The target was acylphosphatase from Anaerosacchariphilus polymeriproducens: MFWGKFKDFLLIGKSETINLPIFSETKIIRKSISFEGQVQNVGFRMETKLLAEKLGLTGKAINLYDGTVFVELQGTQEKIDFLITCLYQVRRIEITNYTINDLPLVEDEVSFIIR

The starting antibody Fv, numbered sequentially along its heavy (H:) and light (L:) chains, with target residues left unprefixed below, was: VH: QVQLVQSGAEVKKPGSSVKVSCKASGGSIYYLGVGWVRQAPGQGLEWVGSVVHALSSTNYARKFQGRVTITADKSSNIAYMELTSLRFEDTAVYYCARMYFYFDSSGRIIGPYSTDVWGQGTTVTVSS VL: QSALTQPPSASGSPGQSVTISCTGTYNDIGRYDLVSWYQQHAGKVPKLMIFEVSERPSGVPDRFSGSKSGNTASLTVSGLQAEDEADYYCSSLDVSLRAQVFGGGTKLTVL

Folding the sequences together gives this model.
Amino acid sequence: MFWGKFKDFLLIGKSETINLPIFSETKIIRKSISFEGQVQNVGFRMETKLLAEKLGLTGKAINLYDGTVFVELQGTQEKIDFLITCLYQVRRIEITNYTINDLPLVEDEVSFIIR
Amino acid sequence: QVQLVQSGAEVKKPGSSVKVSCKASGGSIYYLGVGWVRQAPGQGLEWVGSVVHALSSTNYARKFQGRVTITADKSSNIAYMELTSLRFEDTAVYYCARMYFYFDSSGRIIGPYSTDVWGQGTTVTVSS
Amino acid sequence: QSALTQPPSASGSPGQSVTISCTGTYNDIGRYDLVSWYQQHAGKVPKLMIFEVSERPSGVPDRFSGSKSGNTASLTVSGLQAEDEADYYCSSLDVSLRAQVFGGGTKLTVL
Repeated sequence: MFWGKFKDFLLIGKSETINLPIFSETKIIRKSISFEGQVQNVGFRMETKLLAEKLGLTGKAINLYDGTVFVELQGTQEKIDFLITCLYQVRRIEITNYTINDLPLVEDEVSFIIR
Repeated sequence: QVQLVQSGAEVKKPGSSVKVSCKASGGSIYYLGVGWVRQAPGQGLEWVGSVVHALSSTNYARKFQGRVTITADKSSNIAYMELTSLRFEDTAVYYCARMYFYFDSSGRIIGPYSTDVWGQGTTVTVSS
Repeated sequence: QSALTQPPSASGSPGQSVTISCTGTYNDIGRYDLVSWYQQHAGKVPKLMIFEVSERPSGVPDRFSGSKSGNTASLTVSGLQAEDEADYYCSSLDVSLRAQVFGGGTKLTVL
């Protein structure tokens, strides 16, 4: 665990601080995403949580026994795509495949949780 | 684990077009940063352009503006670079590569700074 | 015309150290730590050796090291071996052009 370098996982490429772009979409959706590859023990869930919090996305991230990370995200499609793109830019993370499915909305969800 | 496999060599006449493909495995062409770099015979490396398809973010080197188009097909996981109005000086090896980007304080992509996975290259020869 | 200036050649004997320079401007080398170095053997694809000035990808031996001072970046190859004979290119992001820029390359010869 390298908490002293935790902020470096939020850096996309070589930037210590990222302000978010302006997003225009308003429709709220919920997706599940199963990520495969070198995605466990590389800071994936924590990076996802911090990105989700900055973007105002809610949901959860869970390491599964098969080595995948299961993620649920609720928010706009633009923000979900931005989050996934950022994860692909984290050099420690190697996403080799993913599967996305639609989910029903969860009412009154206010946070992103790591399990 | 990302691998990039490019289409085969091409011989073209001046004024024609070429479309080079780059198939990704072990990664998503839709979410990856993909860049194109060329190398003329006996010369150095030159950036042509780059794309992040999921963000609709495409950028081209000024000298290729108006002649190059970089696209991707999400379902086949293939990226393409098309160069039109070919000239003799376009003779080169064209590489696709996974590209990393620097973001500004507003979260906008400033541009590419590094590539770590390269395709095998596609030789394009322009001759009459 | 390459945006970054490298010496066209460098040489050393086995076991020695060789340093290759890469000089640019504030907008490409000086402002941020975004310099990369690529090795290219004759007829082969380029391989990333150093990124972000001094970081090594997995699998690159630690005898390859990078640094910068002001607007000049350096690649040092220590313990020189015959297989290090190749062309070496520096690159960086030019923030004013919003483009990746490369040096003209340095041919490293192992004597």

No binding was measured; every structure and outcome described here came from a prediction model.

The substitution set H:Gly33→Pro + H:Ile110→Leu was predicted to match the parent sequence, which was retained. Proline at CDR-H1 position 33 only grazed Gln89, as glycine had, and neither side chain at CDR-H3 position 110 made steady target contact.

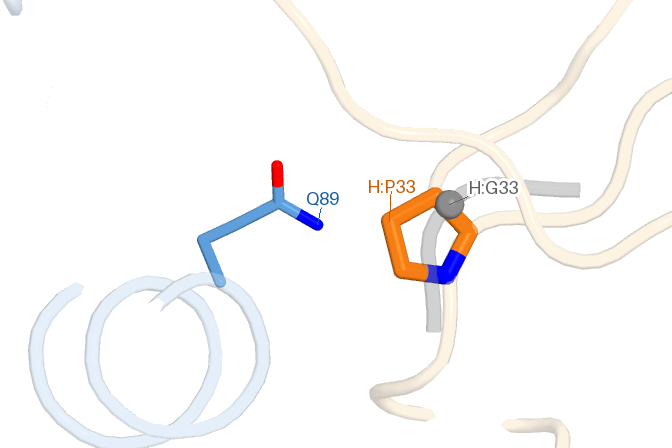
H:Gly33→Pro beside Gln89, with the old side chain gray, the new one orange and target residues blue. These views use one predicted model apiece and draw its polar contacts as dashes; the text counts only contacts that most of the models share.

Following H:Gly26→Tyr + H:Phe103→Asp, the binder was expected to bind more weakly, and the parent stayed. The CDR-H1 tyrosine packed against Thr96, but the pose shifted and H:Gln1 lost its own contact there. In CDR-H3, a glancing contact with Ser15 became one with Lys14, without a salt bridge to reward the new charge.

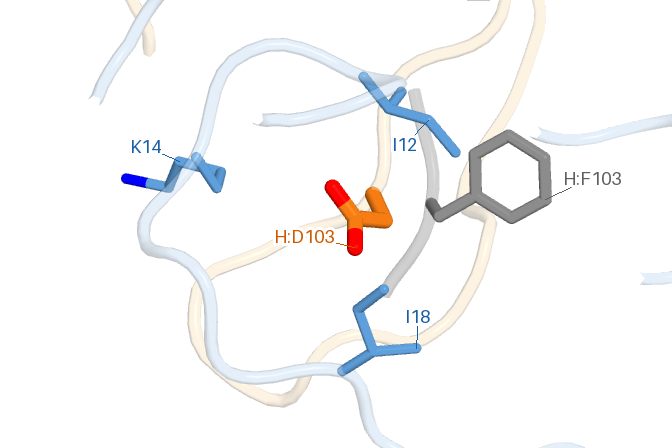
H:Phe103→Asp with Ile12, Lys14 and Ile18.

With H:Tyr31→Ile + H:Tyr100→Ser, predicted binding suffered greatly, and the variant was dropped. H:Tyr31 in CDR-H1 had hydrogen-bonded to Asp81 and lain against Ile84, Thr85 and Tyr88 of the same helix, as well as Tyr98 on a strand. H:Tyr100 in CDR-H3 had covered Gln89 and Arg91. Without these rings the model could not place the binder reliably, suggesting that at least one was an anchor.

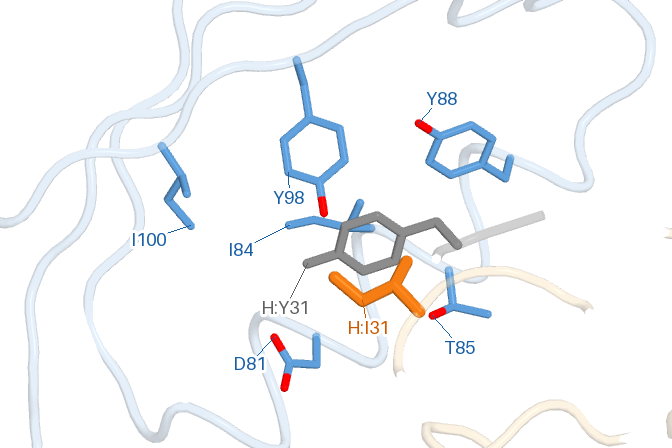
H:Tyr31→Ile with Asp81, Ile84, Thr85, Tyr88 and Tyr98.

The binder with H:Gly107→Ser + H:Ile110→Leu was a stronger predicted hit and became the parent sequence. The contacts did not explain why. Serine in CDR-H3 gave up glycine's backbone hydrogen bond with Asn19, H:Met99 lost its bond to Gln89, and the leucine had no steady target partner.

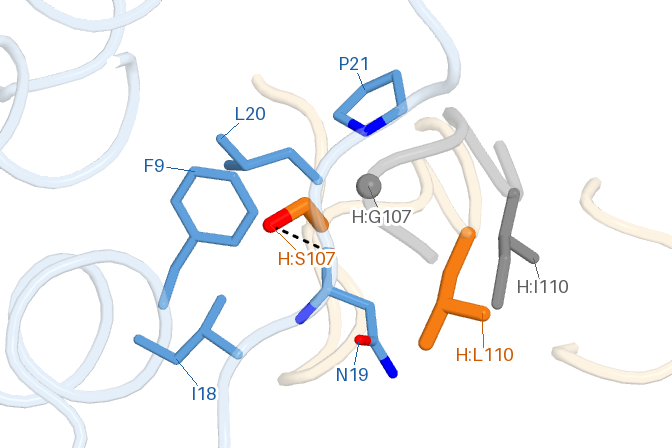
H:Gly107→Ser + H:Ile110→Leu with Phe9, Ile18, Asn19, Leu20 and Pro21.

The model estimated that H:Gly26→Pro + H:Ser114→Tyr + L:Asp33→Thr diminished binding, so the parent was kept. Proline packed against Thr96, and again the pose moved. The CDR-H3 tyrosine preserved serine's hydrogen bond to Arg91, but neighboring H:Tyr113 lost its own. The CDR-L1 position had no steady contact in either form.

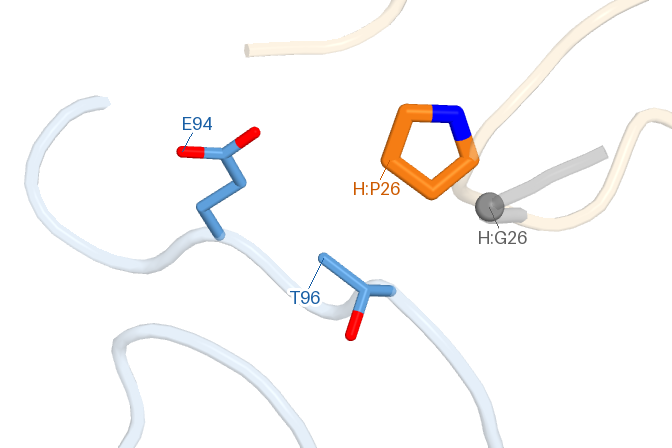
H:Gly26→Pro beside Glu94 and Thr96.

The pair H:Tyr102→Gly + H:Ser107→Gly outperformed the parent sequence in the prediction and replaced it. The CDR-H3 tyrosine had lacked steady contact, whereas glycine lightly met Leu10, Leu11 and Ile12. The restored H:Gly107 brushed Asn19 through Pro21, and H:Phe101 gained packing against Gln89, although H:Tyr113 lost its bond to Arg91. Shedding side chains may have let the loop settle closer to the target.

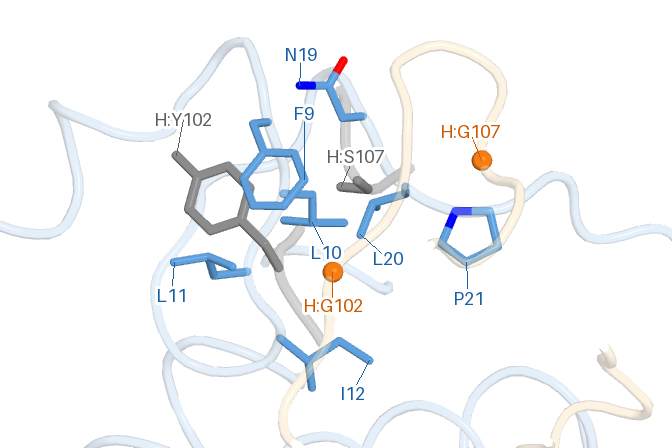
H:Tyr102→Gly + H:Ser107→Gly near Phe9 to Ile12 and Asn19 to Pro21, with the old binder laid onto the new pose.

Following H:Gly26→Tyr + H:Gly102→Ala + H:Gly107→Glu, modelled binding was weaker, and the mutations were discarded. Alanine lost the light contact with Leu10 through Ile12, and glutamate only skimmed Asn19. Tyrosine again met Thr96 in a shifted pose. New interactions, including a salt bridge from H:Arg98 to Glu94, evidently did not compensate.

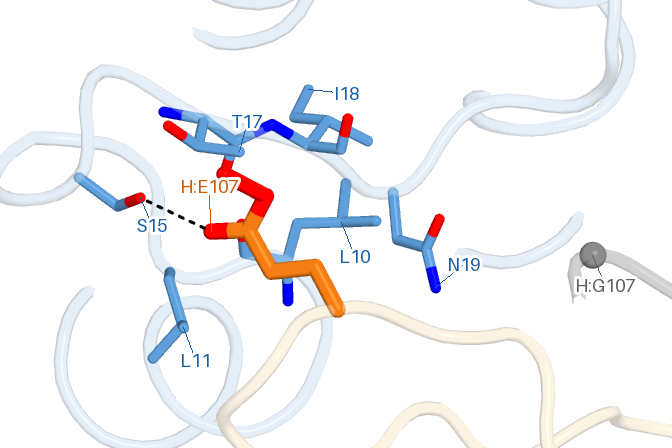
H:Gly107→Glu near Thr17, Ile18 and Asn19, with the old binder laid onto the new pose.

As for H:Tyr31→His + L:Leu93→Ile, predicted binding fell sharply, and the parent stood. Histidine kept much of the packing and hydrogen-bonded to Thr85 and Tyr98, but no longer reached Asp81, while H:Ser28 lost its packing against Tyr98. Since the CDR-L3 position made no steady contact, the shorter ring at H:31 was the likelier cause.

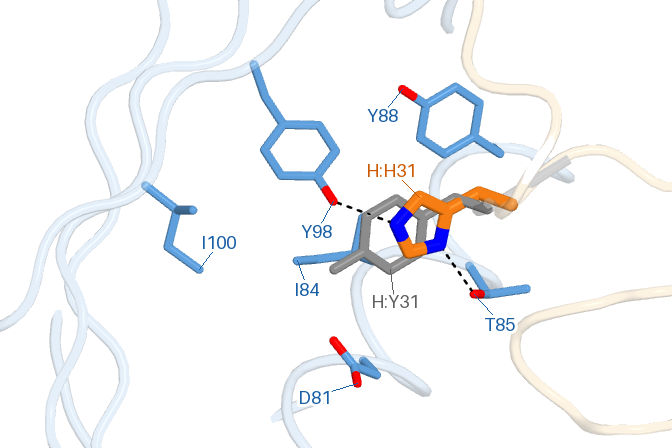
H:Tyr31→His with Asp81, Ile84, Thr85, Tyr88 and Tyr98.

The variant carrying H:Ser28→Tyr + H:Tyr31→Phe was a far weaker predicted hit and was set aside. Phenylalanine kept tyrosine's packing partners but had no hydroxyl for Asp81, which bonded to H:Tyr30 instead as the pose shifted. The bulkier residue at CDR-H1 position 28 lost Tyr88 and traded a hydrogen bond with Tyr98 for one with Asn97. The result suggested that the H:Tyr31 hydroxyl mattered, though crowding at H:28 could also have contributed.

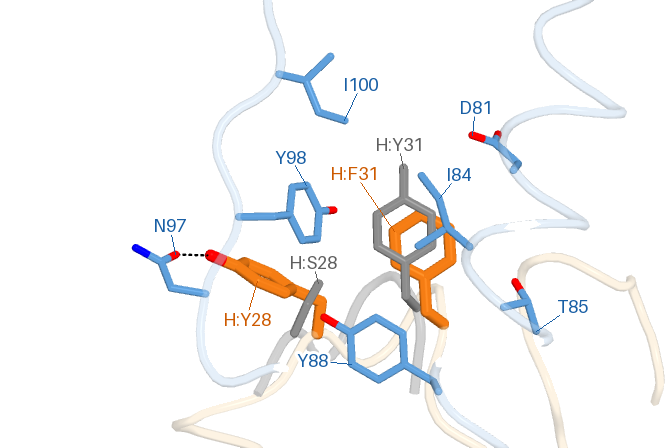
H:Ser28→Tyr + H:Tyr31→Phe with Asp81, Tyr88, Asn97 and Tyr98.

By the model's estimate, H:Ser114→Asp + L:Arg31→Tyr + L:Leu34→Met left binding about the same, and the parent was unchanged. Aspartate turned a hydrogen bond with Arg91 into a salt bridge, which may gain little when both charges must shed water. In CDR-L1, methionine packed against Ile12 rather than Leu11, and position 31 remained without steady contact.

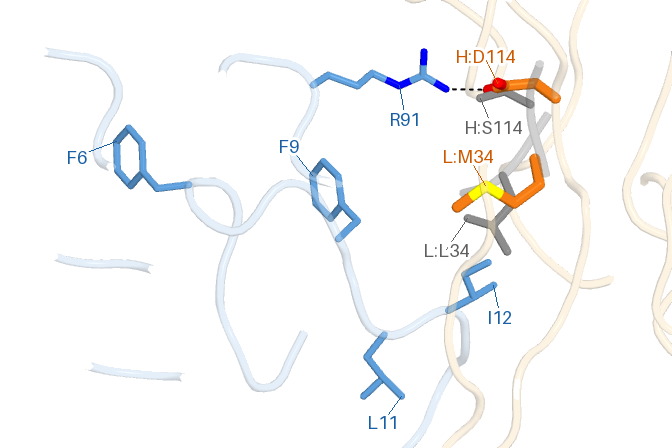
L:Leu34→Met + H:Ser114→Asp with Leu11, Ile12 and Arg91.

The set H:Thr58→Ile + H:Tyr100→Trp + H:Arg108→Asn was predicted to outperform the parent sequence and was carried forward. Tryptophan lay against Gln89 and Arg91, as tyrosine had, and its broader ring plausibly offered their long side chains more surface. The mutations at position 58 in CDR-H2 and position 108 in CDR-H3 made no steady contact, but indirect contributions could not be excluded.

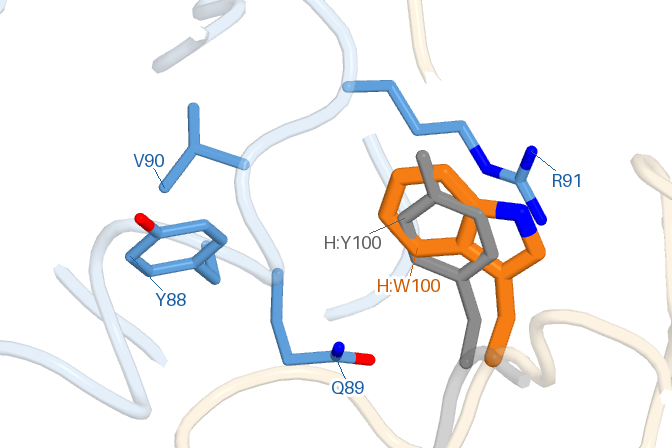
H:Tyr100→Trp with Tyr88, Gln89, Val90 and Arg91.

After H:Gly107→Gln + H:Leu110→Ile, the binder was expected to bind much more weakly, and both mutations were dropped. The backbone hydrogen bond that glycine made with Asn19 in this parent disappeared, the pose shifted, and H:Phe103 lost its backbone bond with Leu10. Position 110 still had no steady partner. Serine had been tolerated at H:107, but longer side chains seemed to disturb the loop's fit.

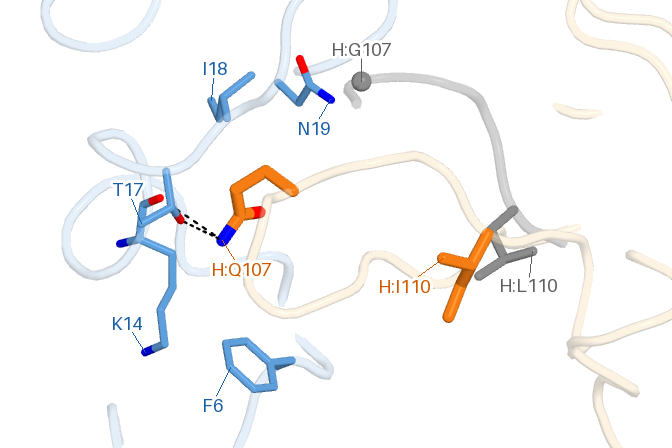
H:Gly107→Gln + H:Leu110→Ile near Thr17, Ile18 and Asn19, with the old binder laid onto the new pose.

With H:Ser105→Thr + L:Glu52→Asp, computed binding declined, and the parent remained. The CDR-H3 serine had paired its backbone with that of Asn19, whereas threonine merely grazed Thr17, perhaps because its branched side chain favored another loop shape. In CDR-L2, the shorter aspartate lost a faint contact with Arg91.

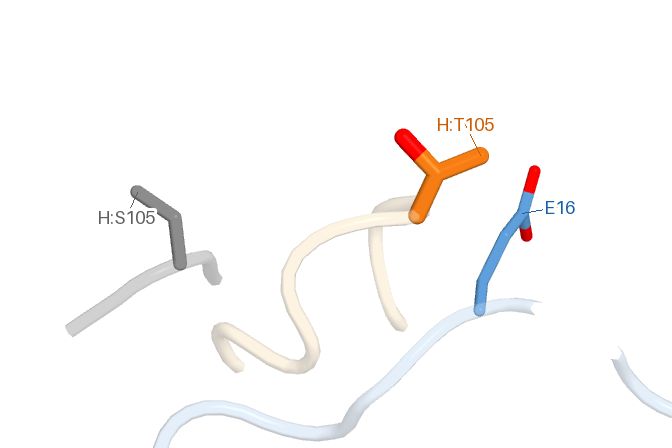
H:Ser105→Thr near Glu16, with the old binder laid onto the new pose.

The binder with H:Phe103→Val + L:Glu52→Tyr was a weaker predicted hit and was not adopted. By this stage H:Phe103 nestled among Phe9, Leu10, Phe82 and Cys86, a hydrophobic patch bridging a loop and a helix. Valine kept the backbone bond with Leu10 but appeared too small to cover the patch, and H:Gly107 lost its bond with Asn19. The light-chain tyrosine only brushed Arg91, like the glutamate before it.

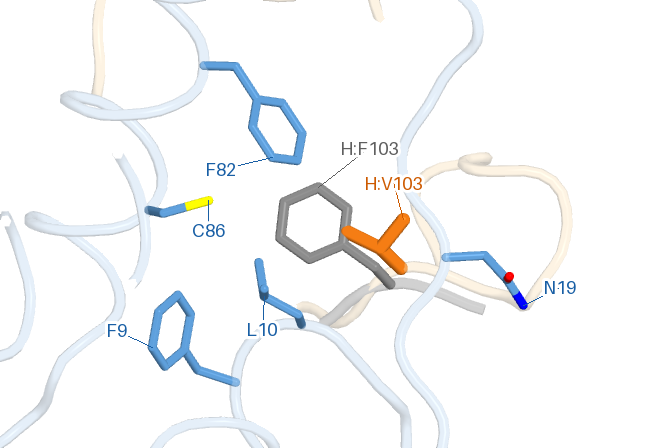
H:Phe103→Val with Phe9, Leu10, Asn19, Phe82 and Cys86.

The model estimated that H:Leu32→Ile + H:Phe101→Gly + L:Glu52→Thr reduced binding, so the parent was kept. The CDR-H1 isoleucine still packed against Tyr88, while threonine lost the faint Arg91 contact. Glycine retained the backbone bond to Gln89 but removed the ring lying on Thr85 and Gln89. In the shifted pose, CDR-H3 gained contacts with Pro21 and Ile22 but lost backbone bonds with Leu10 and Asn19, suggesting that the ring had helped position the loop.

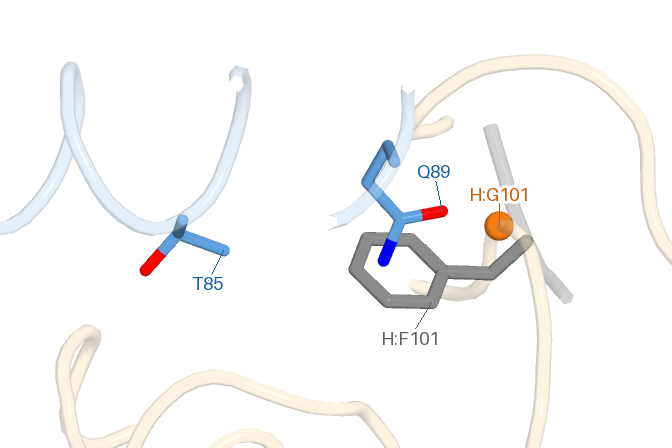
H:Phe101→Gly beside Thr85 and Gln89.

The pair H:Leu55→Asp + H:Gly102→Val fell far below the parent sequence in the prediction and was discarded. The CDR-H2 leucine had packed against Phe82 and Thr85, a largely nonpolar surface with which aspartate made no steady contact. Valine added packing against Leu10, Leu11 and Ile12, but H:Phe101 lost its packing against Gln89. Either the missing leucine or a crowded CDR-H3 could have accounted for the drop.

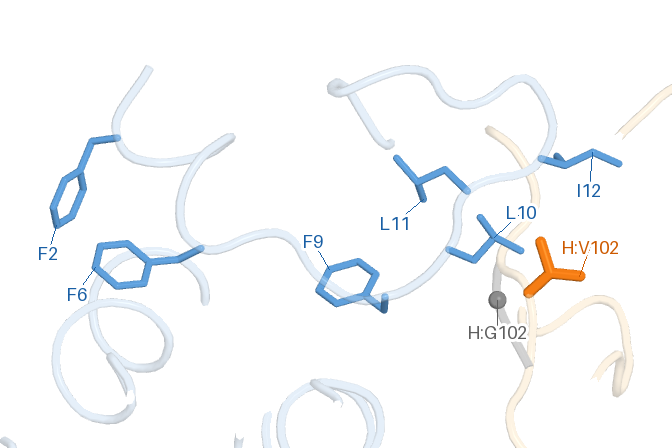
H:Gly102→Val with Phe9, Leu10, Leu11 and Ile12.

The best design carried H:Thr58→Ile + H:Tyr100→Trp + H:Tyr102→Gly + H:Arg108→Asn + H:Ile110→Leu and was predicted to bind far better than the starting antibody, with a confidently modelled interface: VH: QVQLVQSGAEVKKPGSSVKVSCKASGGSIYYLGVGWVRQAPGQGLEWVGSVVHALSSINYARKFQGRVTITADKSSNIAYMELTSLRFEDTAVYYCARMWFGFDSSGNILGPYSTDVWGQGTTVTVSS VL: QSALTQPPSASGSPGQSVTISCTGTYNDIGRYDLVSWYQQHAGKVPKLMIFEVSERPSGVPDRFSGSKSGNTASLTVSGLQAEDEADYYCSSLDVSLRAQVFGGGTKLTVL

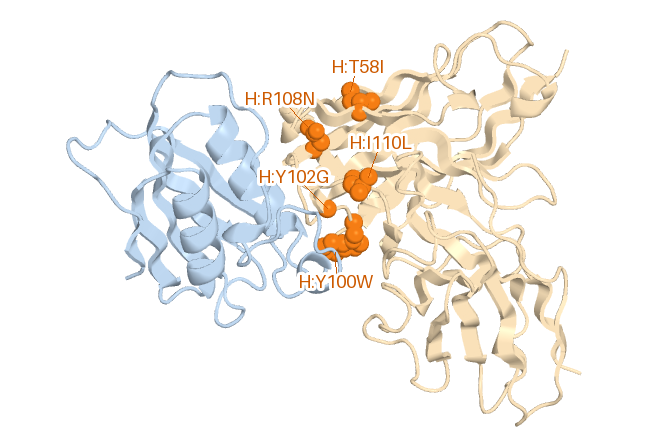
The whole final complex, with the target pale blue, the binder pale orange and side chains that differ from the start shown as orange spheres.

The predictions favored aromatic and aliphatic cover for the helix running from Asp81 to Gln89 and the surfaces beside it. H:31 was best as tyrosine, combining broad packing with a hydrogen bond to Asp81, and was flanked by a small H:Ser28 and a nonpolar H:Leu32 against Tyr88. The preferred design placed H:Leu55 on Phe82 and Thr85, H:Trp100 on Gln89 and Arg91, H:Phe101 on Thr85 and Gln89, and H:Phe103 in the patch formed by Phe9, Leu10, Phe82 and Cys86. The light chain added L:Phe51 against Arg91 and a salt bridge from L:Glu55 to Lys5.

Along the target's loops, the predictions favored backbone pairing with Leu10 and Asn19, aided by a CDR-H3 with glycine at H:102 and H:107 and serine at H:105. They disfavored variants that added bulk at those positions or at H:26, shrank the anchoring rings, or put a charge at H:55 or H:103. Because the mutations came in sets, these preferences remained inferences, and a new contact alone was an unreliable sign of better predicted binding.